The target is a YheC/YheD family protein from Bacillales.

Target sequence: MRQVADKWNKFDVLKRHKGVARHIPPMLSYNAENLRQMLDSHDFIVAKPLIGTGGNGVVKIVKISEDLYSCHYRRKNVKLDSWNKLIEHINRIRRGRNYMLQKGIHLITIQGKPVDYRVKMVKDKSIWKITAVVARVARTGQFVTNLCNGGTMLKGFEALRSTYPSNTAKLKKRTMTGVARTSTRLLEKEYPGIGSLGFDFGVDQKGKIWMFEVNTRPS

Starting nanobody, numbered sequentially along its chain: EVQLVESGGGVVQPGGSLRLSCAASGFTIRLDDMYWYRQAAGIERELIASIYVLGFIEYVKSVKGRFTISRDNSENTMYLQMNSLRAEDTGLYYCAKLKDDDDDDVVLNDEKYLYWGQGTLVTVSS

Predicted structure:
Amino acid sequence: MRQVADKWNKFDVLKRHKGVARHIPPMLSYNAENLRQMLDSHDFIVAKPLIGTGGNGVVKIVKISEDLYSCHYRRKNVKLDSWNKLIEHINRIRRGRNYMLQKGIHLITIQGKPVDYRVKMVKDKSIWKITAVVARVARTGQFVTNLCNGGTMLKGFEALRSTYPSNTAKLKKRTMTGVARTSTRLLEKEYPGIGSLGFDFGVDQKGKIWMFEVNTRPS
Amino acid sequence: EVQLVESGGGVVQPGGSLRLSCAASGFTIRLDDMYWYRQAAGIERELIASIYVLGFIEYVKSVKGRFTISRDNSENTMYLQMNSLRAEDTGLYYCAKLKDDDDDDVVLNDEKYLYWGQGTLVTVSS
């Protein structure tokens, strides 16, 4: 099966469709000026390597006040009392890799822990099938919900029903799967030969559904 | 119960037009991806057109530019406008939708993923 590792390229394809694009958080390529712009415009920023899996290299960045920042990487949350210290710290994490910046989404929680949702798609013969819709609950003290980082897995509908009435939970799940199906066709049209896709969604505290990652070899 | 009922098939000359209808019940057509398939005698069903809930539309090469898929949400009905018909368009035409699953543990083969109508016959002959 064909693999498409670069996150920016996949989102660039998806942003061409207005119905899908409305579910994609604002994003810019990483540089210091773009980071400043996004920190001034949003509550927090997630910085991600363009190529990578398992939440590896993902950083949460918050502007606490003028010249005071926090940076959450893996299990450590450090405060940085200047712009230059923030940039140096991020550069040590990046290790020369190309990164993207994405608006941070305040996710709904289960028992105080953020939740995201993965829709898994596999092509079987000529038909793309949804093989899983799972919710992933973050480990205490982390913002990354991937199971490799110690998160807890639930059935996606079950997790949605813990927050919403059944009819609303069904509509949220259908929104996620509908976006995933259209996105799958857009990606396959641009990248013939893909056969497995994972889409990571979150629901914000206003009930809006956001897609913040697409993987061509989800596990 | 989900039901799909195709209609509008018939006999038409090459170069002619037909409009197929797919009346849906048991679900809201606006909320689902919908498909048209066709089956020539002795051949497996072929996907020919798709309309997705987000409005994305696809056609296979053999019908692109000649066929138009659409839906009328107020009538809960999908359509296939077929223009410039050719002899090779002869076959049984089916509408289909993916099965909804309220449970997240679906492990199915292909036949279990789709609801089908009974089909409507299109014959293109001189």

All structures and binding effects here are computed predictions that only experiments could confirm.

What does L98->Y do in the nanobody's CDR3? The modelled interface deteriorates. Leucine rests against target R181, whereas the tyrosine variant cannot be placed reliably, perhaps because the ring is too bulky. The starting design remains the template, the best design so far, on which each round builds.

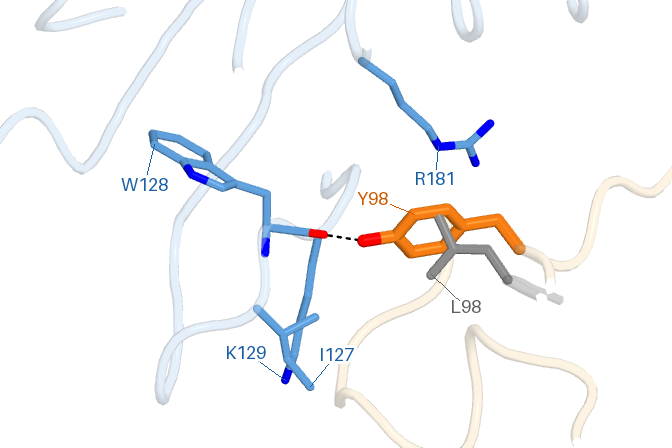
L98->Y near target K129 and R181, with the old side chain gray, the new one orange and target residues blue. In every panel, a dashed line is a polar contact in that particular model; the discussion ignores those that don't recur across predictions.

Does removing a CDR3 charge with D110->N matter? The modelled interface is essentially unchanged, and the template stays. Aspartate forms a salt bridge with target K129, while asparagine only grazes target I127, so that bridge appears dispensable here.

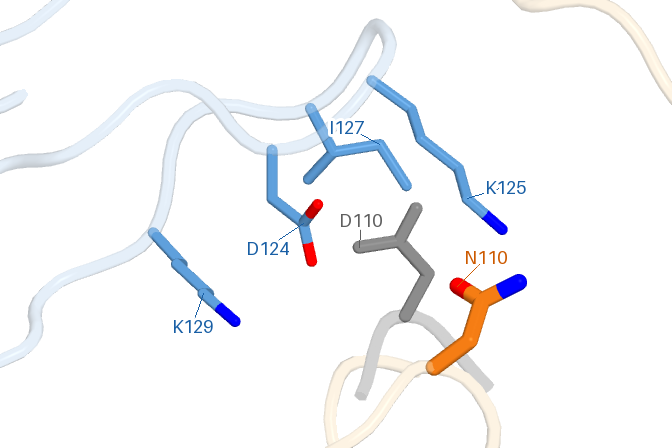
D110->N near target I127 and K129.

How does D101->P + V106->T fare in the same loop? It is less likely to bind, by the model. D101 only brushes target K173, and V106 target I130 and T131, so lost contacts hardly explain why the variant has no dependable pose. Proline may constrain the loop, but neither substitution is tested alone.

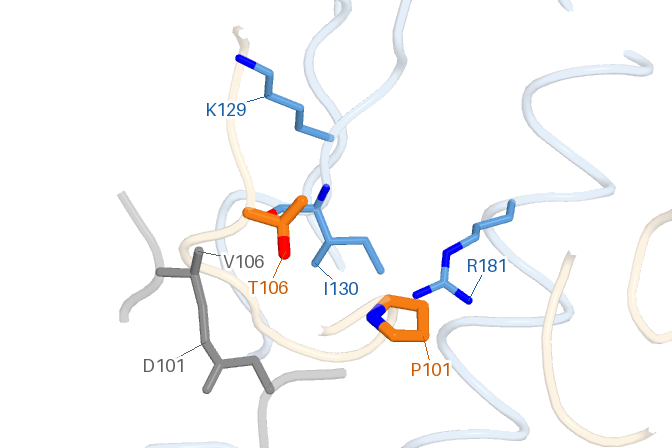
D101->P + V106->T laid onto the template's pose, near target K129, I130 and R181.

What about L108->Y + D110->L, further along CDR3? This round, the modelled interface deteriorates. In the template, L108 lightly touches target K129 and D110 pairs with its charge; the variant's placement is uncertain. Since D110->N is tolerated, charge loss alone seems an insufficient explanation.

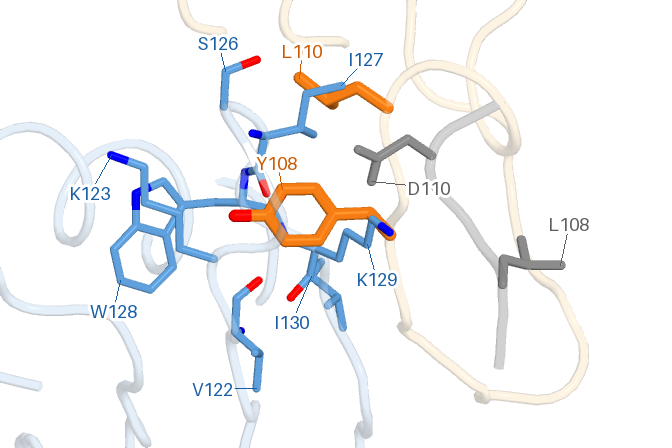
L108->Y + D110->L laid onto the template's pose, near target I127, K129 and I130.

What follows from L54->V in CDR2? By the model, binding becomes less likely. Leucine nestles against a largely nonpolar patch of target V20, V179 and T182. Valine yields no convincing pose and, being a carbon shorter, may not reach far enough.

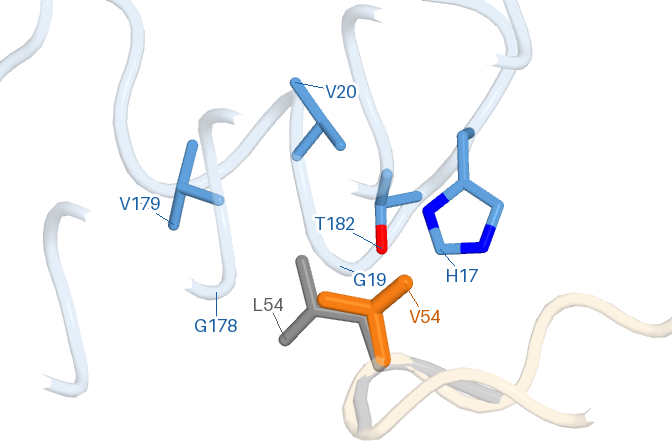
L54->V laid onto the template's pose, near target V20, V179 and T182.

And F56->L, two positions along? The modelled interface improves, and this variant becomes the template. Phenylalanine lies against target T182, R185 and L186; leucine keeps T182 and R185, while binder D110 loses its bridge to target K129. The contacts do not explain the gain, though a smaller nonpolar side chain may sit more easily on this helix.

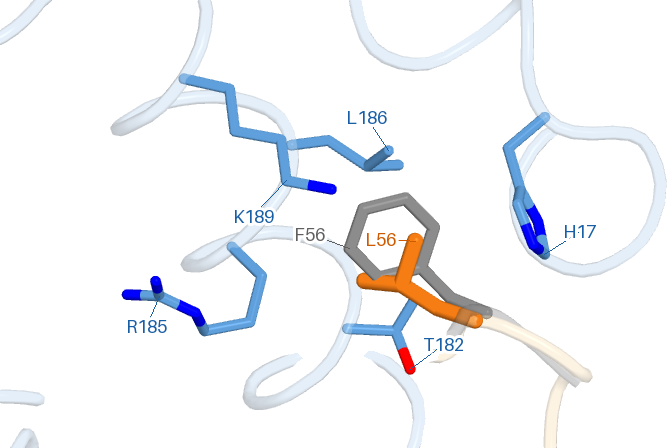
F56->L beside target T182, R185 and L186.

How does the same position respond to L56->H? The modelled interface deteriorates sharply. Leucine's packing against target T182 and R185 gives way to an uncertain placement. With leucine ahead of both phenylalanine and histidine, the site seems to prefer an aliphatic group, especially over a polar ring.

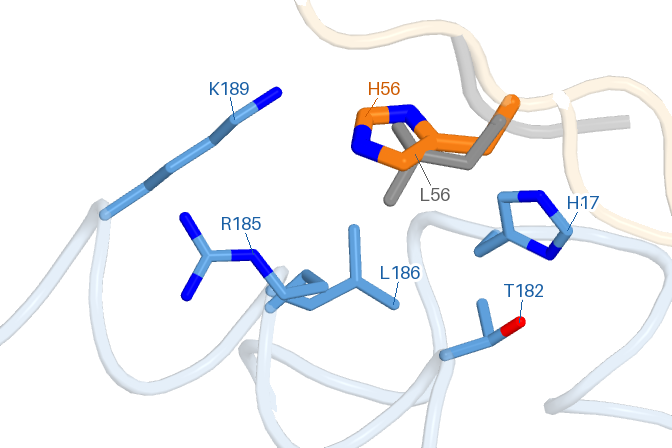
L56->H laid onto the template's pose, near target T182, R185 and L186.

What does an added CDR3 charge, L98->D, bring? The variant is less likely to bind, by the model. Leucine only skims target R181 in this template; aspartate bridges to target R174 instead, and the pose shifts. Binder L47, L54 and D101 gain contacts with target I127, G178 and K170, respectively, but binder Y52 and L54 lose their packing on target R185 and T182. Those losses may outweigh the gains.

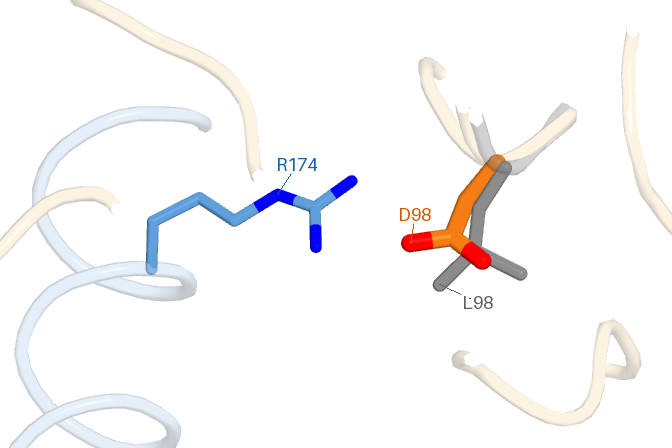
L98->D near target R174, with the old binder laid onto the new pose.

What happens with E58->W + N109->S, spanning CDR2 and CDR3? The modelled interface improves, and both substitutions join the template. Tryptophan gives up glutamate's salt bridge to target R185 but still lies against it, as aromatic rings often do with arginine. Serine meets target K129, where asparagine had no steady partner. Binder E44 also gains a salt bridge to target K125, binder L47 packing on target I127, and binder Y52 a hydrogen bond to target R185. Neither substitution can be credited alone.

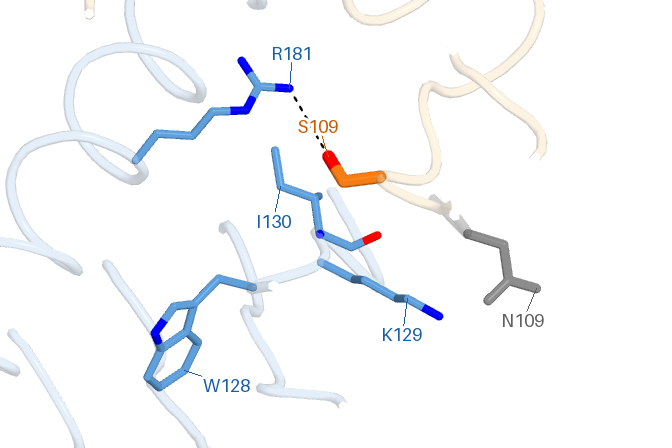
N109->S near target K129 and R181, with the old binder laid onto the new pose.

Does swapping isomers with L54->I make a difference? Binding becomes far less likely, by the model. Leucine contacts target V179 and T182, but isoleucine gives no trustworthy pose. Like valine, it branches next to the backbone, suggesting that shape matters beyond hydrophobicity.

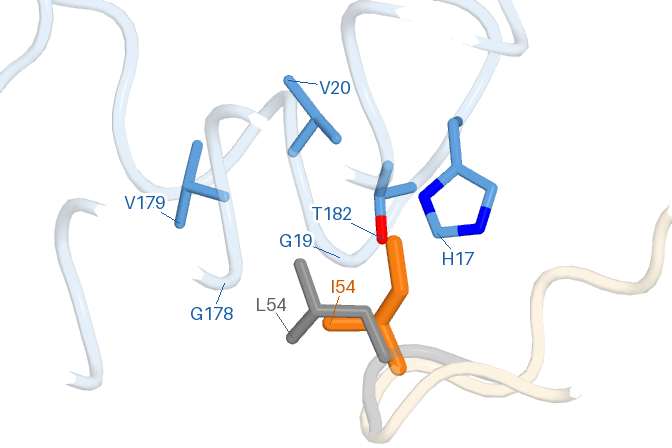
L54->I laid onto the template's pose, near target V179 and T182.

What comes of S50->G + L54->F, both in CDR2? The modelled interface deteriorates greatly. S50 only grazes target R185, while L54 fits against target V179 and T182; the variant has no reliable placement. The ring may crowd that patch, or glycine may loosen the backbone.

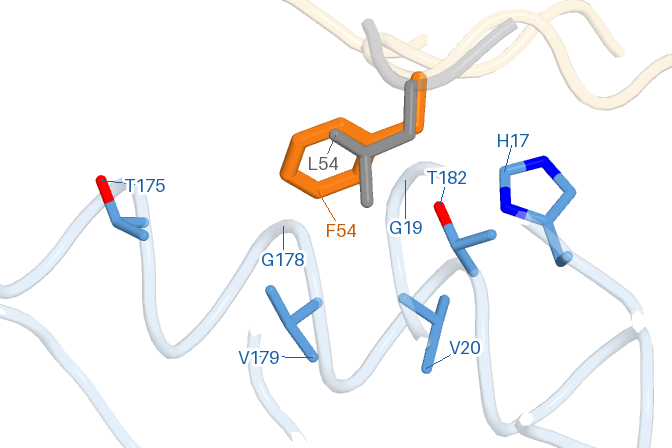
L54->F near target V20, V179 and T182.

How does the nonpolar substitution D110->I fare? It leaves the nanobody less likely to bind, by the model. Aspartate now makes only glancing contact with target K129, and isoleucine settles against target I127. The contacts do not explain the decline, but added packing evidently guarantees nothing.

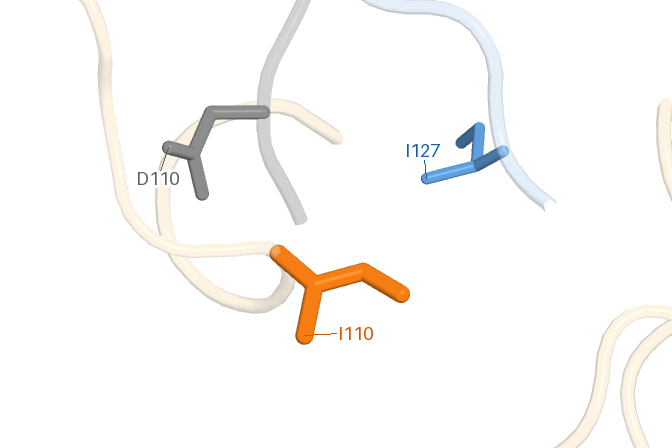
D110->I near target I127, with the old binder laid onto the new pose.

What does L98->D do on the current template? The modelled interface improves greatly, and the substitution is carried forward. Leucine's packing against target R181 becomes a salt bridge. Binder D104 gains contact with target G156 and a hydrogen bond to the backbone of target E158, and binder D105 bridges to target K155. Earlier, this same aspartate paired with target R174 in a shifted pose. The templates differ only by E58->W + N109->S, which may hold the binder where D98 can reach R181.

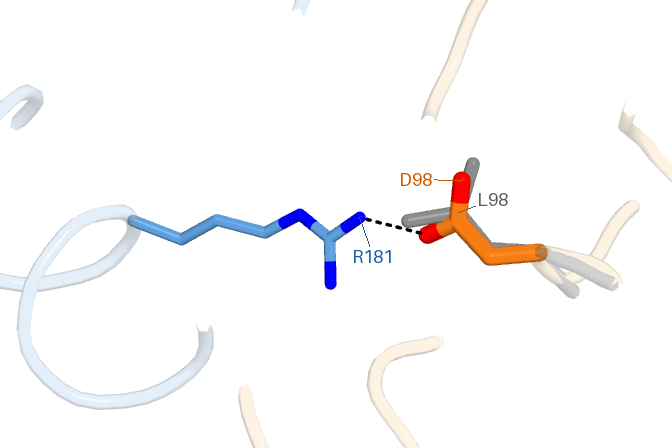
L98->D beside target R181.

What is the effect of lengthening a CDR1 acid with D32->E? The modelled interface holds about level, so the template keeps D32. Both acids form a salt bridge with target R174, whose flexible side chain probably accommodates either length.

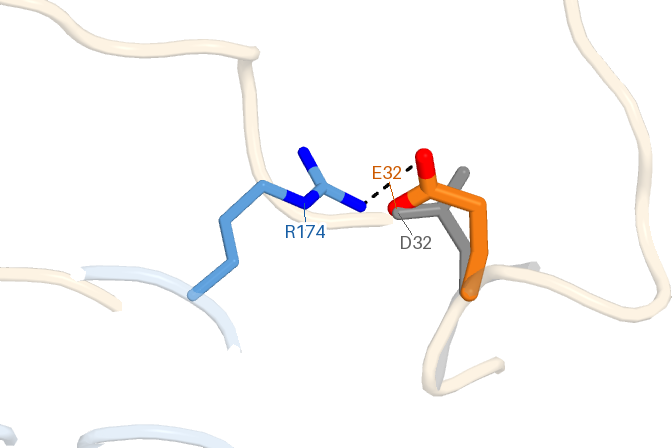
D32->E beside target R174.

Where does W58->Q lead? The variant is much less likely to bind, by the model. Tryptophan lies against target R185, whereas glutamine leaves the pose unresolved. It offers neither a broad ring nor the original glutamate's charge, so it may lack a good way to hold that arginine.

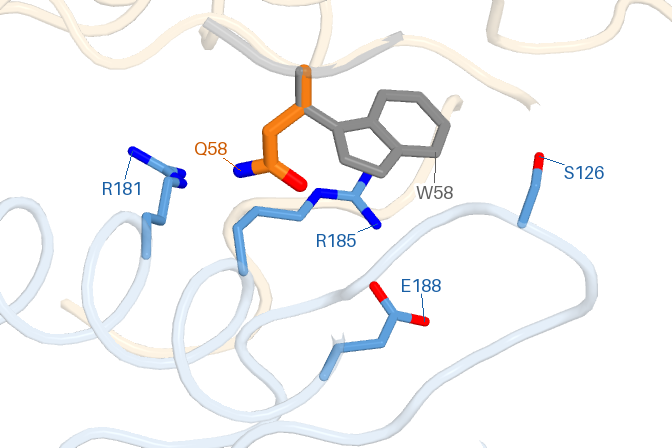
W58->Q laid onto the template's pose, near target R181, R185 and E188.

How does CDR3 respond to L108->N? The modelled interface deteriorates severely. Leucine packs against target I130, and their backbones share a hydrogen bond; asparagine keeps no lasting contact. Despite new contacts elsewhere, binder L47 and D104 lose their packing on target I127 and K155. The leucine side chain may help hold the backbones together.

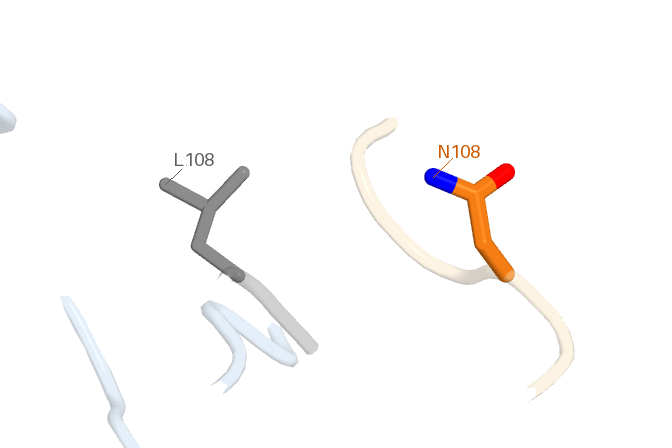
L108->N, with the old binder laid onto the new pose and no target residue close enough to draw.

What results from Y52->W + D98->G? By the model, binding is far less likely. Y52 rests on target R181 and R185 and hydrogen-bonds to the latter, while D98 bridges to R181. The variant cannot be positioned with confidence. Either substitution could disturb the hold on these arginines, and this round does not separate them.

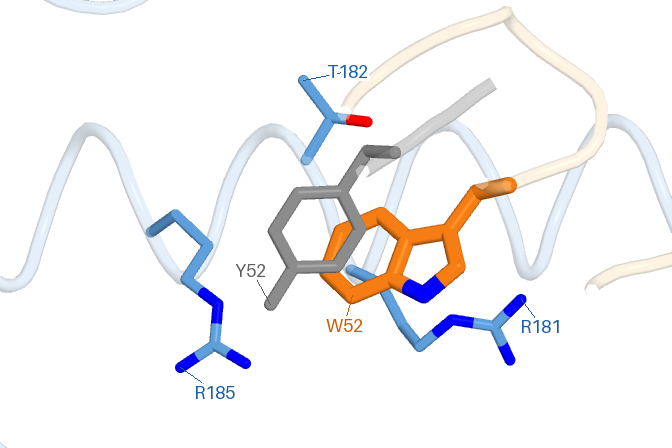
Y52->W near target R181, T182 and R185.

The best design overall carries F56->L + E58->W + L98->D + N109->S. Its interface is predicted with confidence, and by the model it is far more likely to bind than the starting nanobody.

Its sequence: EVQLVESGGGVVQPGGSLRLSCAASGFTIRLDDMYWYRQAAGIERELIASIYVLGLIWYVKSVKGRFTISRDNSENTMYLQMNSLRAEDTGLYYCAKDKDDDDDDVVLSDEKYLYWGQGTLVTVSS

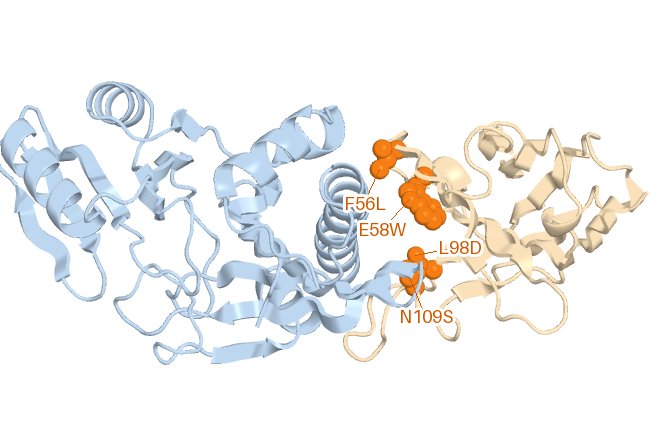
The whole final complex, with the target pale blue, the binder pale orange and side chains that differ from the start as orange spheres.

The predictions favor a binder that meets this target's basic surface with well-placed acids: binder D33 and D98 at target R181, D32 at target R174, and D100, D104 and D105 at target K170, K173 and K155, respectively. Placement matters, since D98 helps only in the template where it reaches R181, and the charge on binder D110 appears optional in the starting design.

They also favor closely fitted packing: binder Y52 and W58 as aromatic partners for target R185, and leucines at binder 54 against target V179 and T182, at 56 against target T182, R185 and L186, and at 108 against target I130, where the backbones pair. In the binder, they disfavor beta-branched residues at 54, histidine at 56, glutamine at 58, tyrosine at 98, asparagine at 108 and isoleucine at 110.